Mutations in a minibinder designed against a UPAR/Ly6 domain-containing protein

The target was a UPAR/Ly6 domain-containing protein from Boreoeutheria.

Target sequence: MRGQEQILEKIASKCYFSASTGDELSVDDRHLPEIIQCRTCHIQFPREKCSRGRGLCIAVKEEACTTGKIFKNDGTLWLTFRGCLKNCANVNNIKWSVYLVNFRCCRSHDLCNEDI

Starting binder sequence: MSEIVRAFRRALRRAIRVVKNSPELRRIVEFLRVLEEGARSNEEISKIIAKRMARSIKELMEENGATEEDLEDVEEVIAQ

Co-folded model of the target and the binder:
Amino acid sequence: MRGQEQILEKIASKCYFSASTGDELSVDDRHLPEIIQCRTCHIQFPREKCSRGRGLCIAVKEEACTTGKIFKNDGTLWLTFRGCLKNCANVNNIKWSVYLVNFRCCRSHDLCNEDI
Amino acid sequence: MSEIVRAFRRALRRAIRVVKNSPELRRIVEFLRVLEEGARSNEEISKIIAKRMARSIKELMEENGATEEDLEDVEEVIAQ
Repeated sequence: MRGQEQILEKIASKCYFSASTGDELSVDDRHLPEIIQCRTCHIQFPREKCSRGRGLCIAVKEEACTTGKIFKNDGTLWLTFRGCLKNCANVNNIKWSVYLVNFRCCRSHDLCNEDI
Repeated sequence: MSEIVRAFRRALRRAIRVVKNSPELRRIVEFLRVLEEGARSNEEISKIIAKRMARSIKELMEENGATEEDLEDVEEVIAQ
């Protein structure tokens, strides 16, 4: 069913990143959305630096910064990924094969997903 | 067999031909079995993770001289 049901705005002129893509303008509540920057990393192995895709993405109204973590069945961390995710929600212990997956979402400040 | 698993397998086979002797790629090859089993239990999670892996594969292939034709399969995974 639902992962994340959500929620617009025009991109601020001071933004030096590309405009967000995949916008939906079916919003019935036209509150001014926040634009925030999020840390990206395609895949990060434990105790290693982000080897691929370290950078920034821009989260627009319906997106948030995310950190996803995949744990092995013995509880040890296997993989982390970071980025922008539409309809992001905090979810723990999603079963995926023998693994557990956690998502964390934040919109509190730029790069808020770097420490989660 | 899941569409995401089929697409990822094609992309990985192409990547093995392009990259050759890469420890980084070997770690990703080992992921294929996890993805196959994961797709049976949660397709949406499998898509998210497969697309992340495909982006890493794409970068690795580009570093190793991949052509646009070489990248077609990995791009298909990313587009899921």

All structures and effects were computed by modelling and comparing complexes, and none was measured.

(1) The mutant R27A/F31I/G38L was predicted to bind far more weakly than the starting design, the initial baseline. On the binder's second helix, R27 had touched target F45 and formed a salt bridge with E48, F31 had rested against target W78 and W96, and G38 had grazed W96 and S97. The mutant could not be placed reliably, so lost contacts and crowding by leucine remained only possible causes.

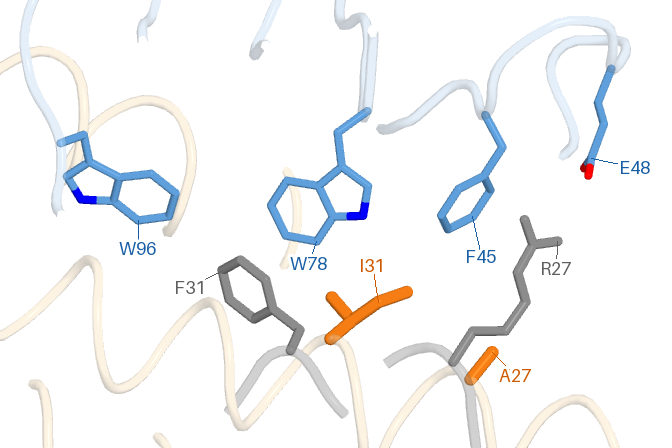
F31I and R27A laid onto the earlier design's pose near target F45, E48, W78 and W96, with old side chains gray, new ones orange and target residues blue. Each close-up shows one of several predicted models, with close polar atoms joined by dashes; the text follows the consensus of the predictions, so the two can differ.

(2) G38F/S46I greatly weakened predicted binding, and no dependable complex emerged. Binder S46, on the third helix, had hydrogen-bonded to target W96, which isoleucine's side chain cannot do. A rigid phenyl ring at binder position 38 may also have fitted poorly beside that tryptophan.

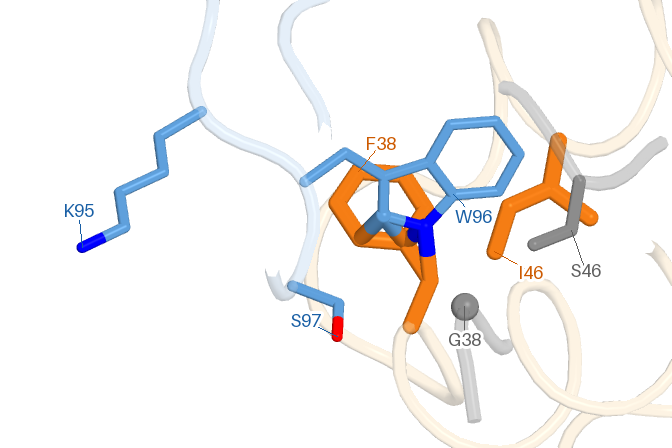
G38F and S46I beside target K95, W96 and S97.

(3) A39R/R55K/E59R was predicted to weaken binding severely, leaving the binder's placement uncertain. Binder A39 had brushed target W96, R55 had lain against H42, and E59 had formed a hydrogen bond with H42 and a salt bridge with target R52. Reversing the charge at position 59 plausibly turned attraction into repulsion.

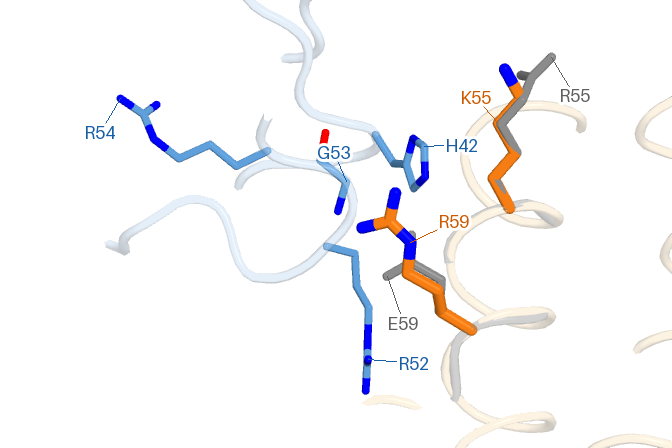
E59R and R55K laid onto the earlier design's pose near target H42, R52, G53 and R54.

(4) For L35N/I49M, predicted binding was essentially unchanged, and the baseline stood. Binder N35 met target W96 more fully than leucine had, while M49 kept isoleucine's contacts with target I70 and W96 and added F81. This hydrophobic patch seemed to accept a flexible methionine without clear benefit.

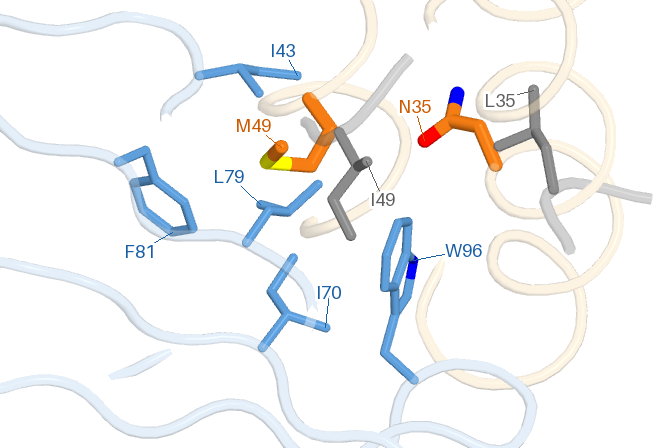
I49M and L35N among target I43, I70, L79, F81 and W96.

(5) E24D/S41N made little difference to predicted binding and was not retained. The shorter binder D24 kept the salt bridge to target R52 but packed less against it, and binder E59 lost its own bridge to that arginine. Binder N41 preserved serine's hydrogen bond to the target S97 backbone and added contact with W96. Gains and losses may have cancelled.

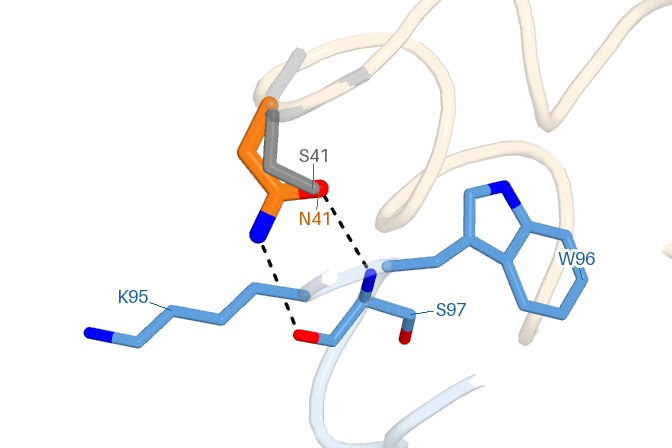
S41N beside target K95, W96 and S97.

(6) V34P/E44R was predicted to strengthen binding and became the baseline. Like valine, binder P34 lay against target W78, W96 and Y99, aromatic rings well suited to proline's compact nonpolar surface. On the third helix, E44 had lacked a steady partner, whereas R44 hydrogen-bonded to the target K86 backbone. That bond offered a plausible explanation, although neither mutation was tested alone.

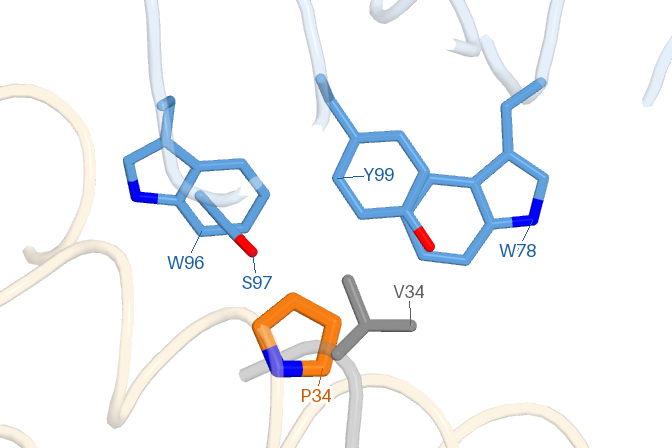
V34P with target W78, W96, S97 and Y99.

(7) Predicted binding weakened with E24M/S56T. Binder M24 spread across target F45, S51 and R52 but gave up glutamate's salt bridge to that arginine. Binder T56 contacted target I43 and R52, which serine had only skimmed, while binder E37 lost a hydrogen bond to target S97. The added packing apparently did not repay the polar losses.

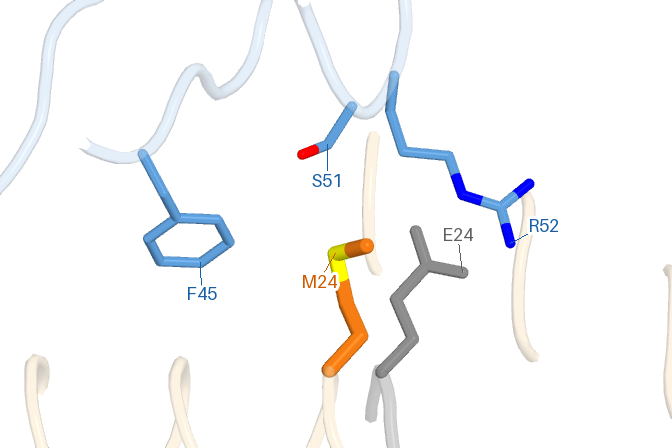
E24M near target F45, S51 and R52.

(8) R27V/I28V/I48Q was predicted to weaken binding sharply and yielded no trustworthy arrangement. Valine could not reproduce the salt bridge from binder R27 to target E48, whereas binder I28 had only grazed target I43. Binder I48 had nestled against target F81, L85 and F103, a greasy surface probably ill suited to glutamine's amide.

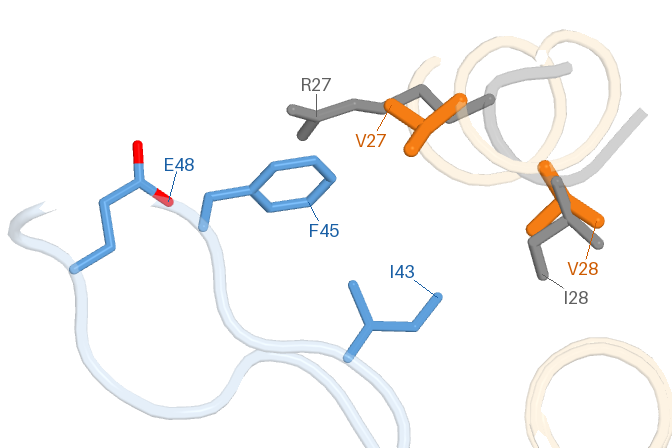
R27V and I28V near target I43, F45 and E48.

(9) The mutant E24P/P34Y was predicted to bind more weakly than the baseline. Binder P24 lost the salt bridge and scarcely reached target R52. Of proline's partners, target W78, W96 and Y99, binder Y34 kept only Y99, suggesting that the larger ring fitted this cluster poorly.

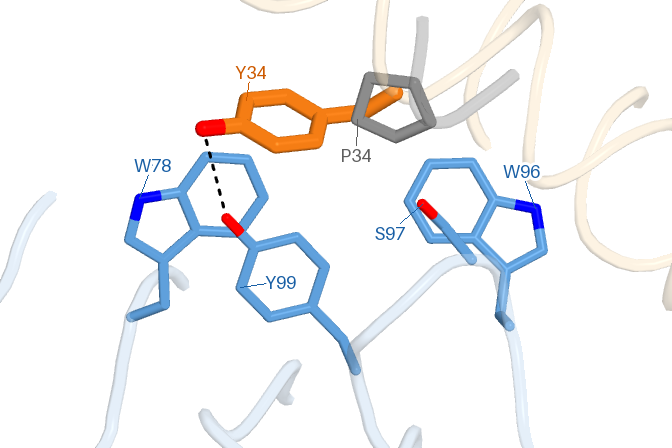
P34Y with target W78, W96, S97 and Y99.

(10) R27I/P34N also weakened predicted binding. Binder I27 touched target F45 and L79 but could not pair with E48 as arginine had. Binder N34 gained hydrogen bonds to target S97 and Y99 while losing W78, and binder E37 lost its bond to S97. The new bonds did not appear to compensate.

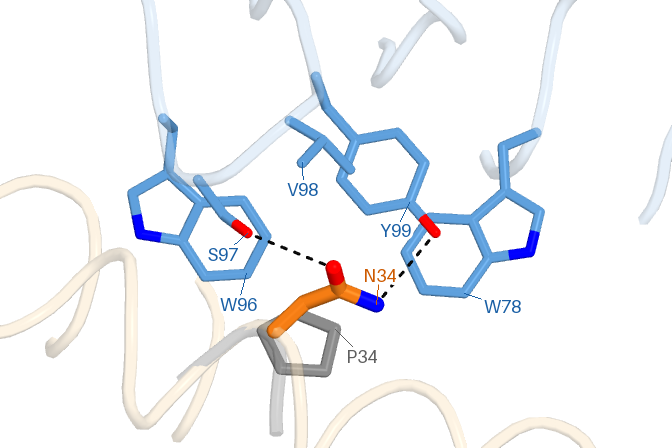
P34N with target W78, W96, S97, V98 and Y99.

(11) G38E/S56A/L60I was predicted to strengthen binding and was carried forward. Where glycine had made only glancing contact, binder E38 lay along target W96 and S97 and hydrogen-bonded to the S97 backbone, although binder E37 lost its bond to that serine. Binder A56 settled against target R52, and I60 preserved leucine's contact there. Glutamate's flexibility and polar tip may have suited position 38 better than leucine or phenylalanine, but the credit could not be divided.

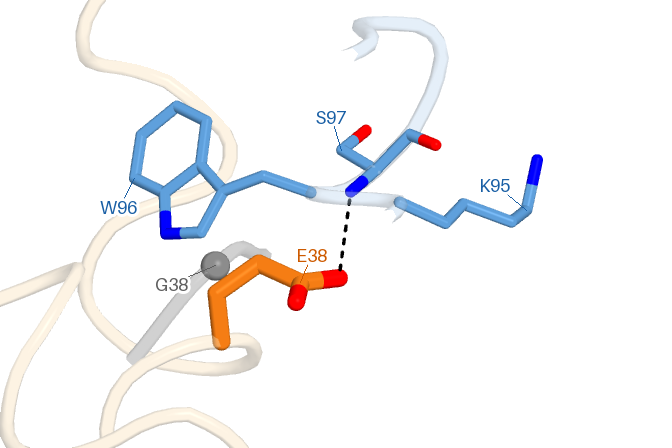
G38E beside target K95, W96 and S97.

(12) A large loss of predicted binding followed F31L/N42M/R52S. Binder L31 kept target I70, W78 and L79 but lost phenylalanine's reach to W96 and Y99. In the binder's loop, N42 had rested on target W96, which M42 only brushed. Binder S52 hydrogen-bonded to the target H42 backbone and kept F81, but lacked arginine's packing against H42. Reduced coverage of the target's aromatic residues may have been responsible.

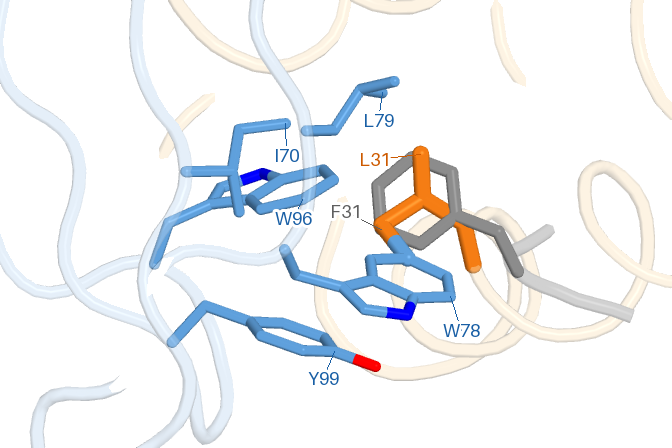
F31L among target I70, W78, L79, W96 and Y99.

(13) R27K/P34E/I45M was predicted to weaken binding greatly. Binder K27 kept target F45 and added W78, E34 gained Y99 and a hydrogen bond to S97, and M45 retained isoleucine's partners, target I94, W96, V101 and F103. Binder F31 lost target I70, but the contacts scarcely explained so large a decline. Placing a charge among aromatic rings at position 34 may have been costly.

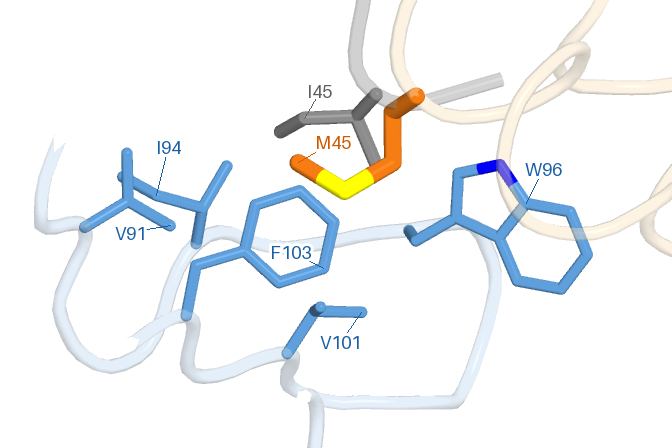
I45M among target V91, I94, W96, V101 and F103.

(14) With N42M/R52S/M53A, predicted binding fell far below the baseline. Binder M42 traded target W96 for I94, S52 again bonded to the target H42 backbone, and A53 lost most of methionine's contact with target I43. Binder F31 also lost target W96 and Y99, and E38 its bond to S97, suggesting wider disruption.

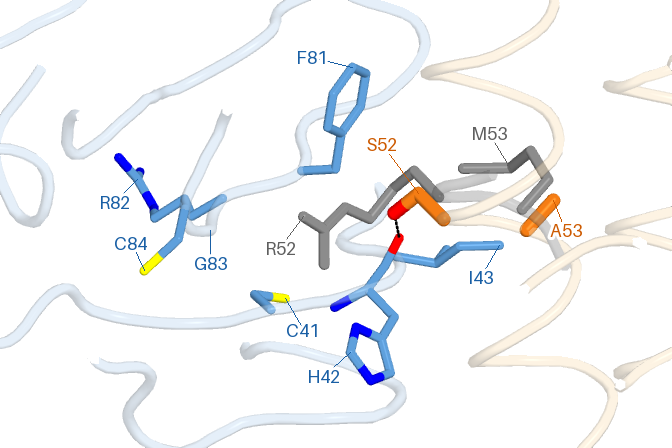
R52S and M53A near target C41, H42, I43, F81, R82, G83 and C84.

(15) I16R/N42M was predicted to weaken binding markedly. Binder position 16, on the first helix, had no steady target contact with either residue. Binder M42 again had little contact with target W96, and F31 lost W96 and Y99. This pointed toward the loop mutation, although an effect of R16 on the binder's fold could not be excluded.

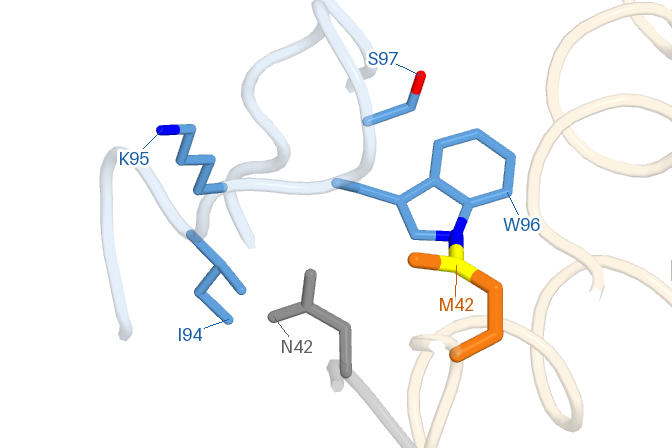
N42M near target I94, K95, W96 and S97.

(16) M1E/E30P/R52S strengthened predicted binding and became the baseline. Binder position 1 stayed clear of the target. Binder E30 had grazed target Y99, whereas P30 rested on W78, again pairing proline with an aromatic ring. Binder S52 bonded to the target H42 backbone and kept F81, and binder E37 regained its bond to target S97. Serine was thus tolerated at position 52, casting further suspicion on N42M in mutants 12 and 14.

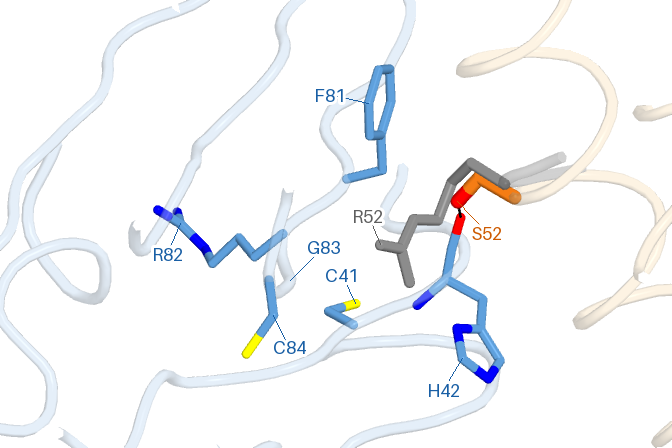
R52S near target C41, H42, F81, R82, G83 and C84.

(17) S41K/N42M was predicted to weaken binding drastically, and no reliable complex was obtained. In the baseline, binder S41 had no steady partner and N42 only brushed target K95 and W96, so lost contacts explained little. Asparagine may instead have helped shape the turn between the binder's helices.

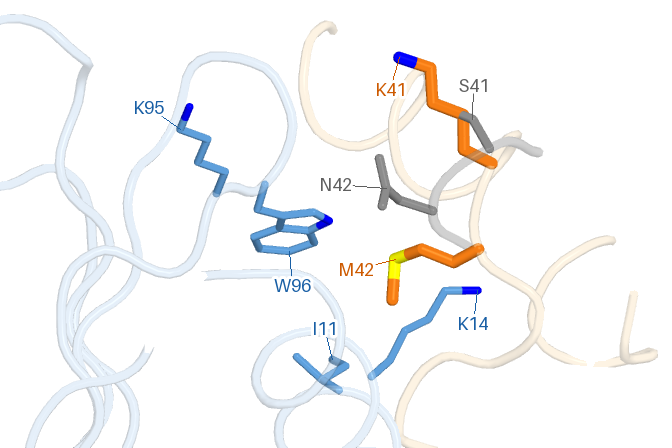
N42M and S41K near target I11, K14, K95 and W96.

Mutant 16 was the best design overall, combining M1E, E30P, V34P, G38E, E44R, R52S, S56A and L60I. It had a confidently modelled interface and was predicted to bind far more strongly than the starting design.

Final binder sequence: ESEIVRAFRRALRRAIRVVKNSPELRRIVPFLRPLEEEARSNERISKIIAKSMARAIKEIMEENGATEEDLEDVEEVIAQ

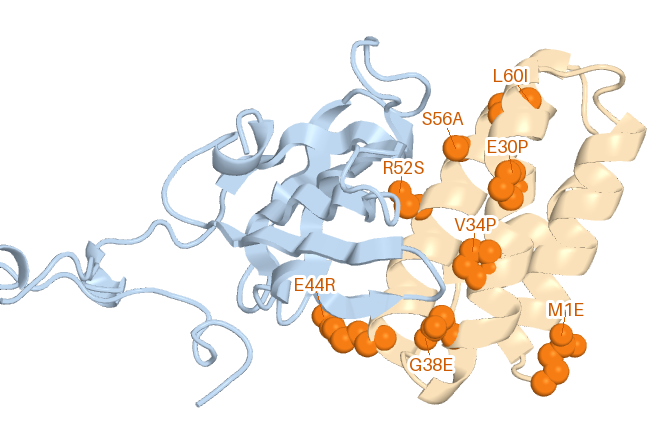
The final complex, with the target pale blue, the binder pale orange and side chains that differ from the start as orange spheres.

The predictions favored a hydrophobic center built from the binder's second and third helices, though combined mutations made each preference an inference. Binder F31 covered target I70, W78 and L79, flanked by compact prolines at 30 and 34 against target W78, W96 and Y99. Aliphatic side chains at binder 45, 48, 49 and 53 covered the surface running from target I94 and W96 through F103 and F81 to I43.

Around this center, the predictions favored polar partners: binder E38 for the target S97 backbone, R44 for the K86 and N87 backbone, S46 for W96, and R27 for target E48. Target R52 was best served by acidic residues at binder 24, 59 and 63, with alanine at 56 and an aliphatic residue at 60 alongside.

The changes to avoid, on these predictions, were removing those charges, shrinking binder F31 or M53, making position 48 polar, and placing a large hydrophobic residue at 38 or tyrosine, asparagine or glutamate at 34. Methionine at binder 42 was especially suspect, since every mutant carrying it was predicted to bind far more weakly than its baseline.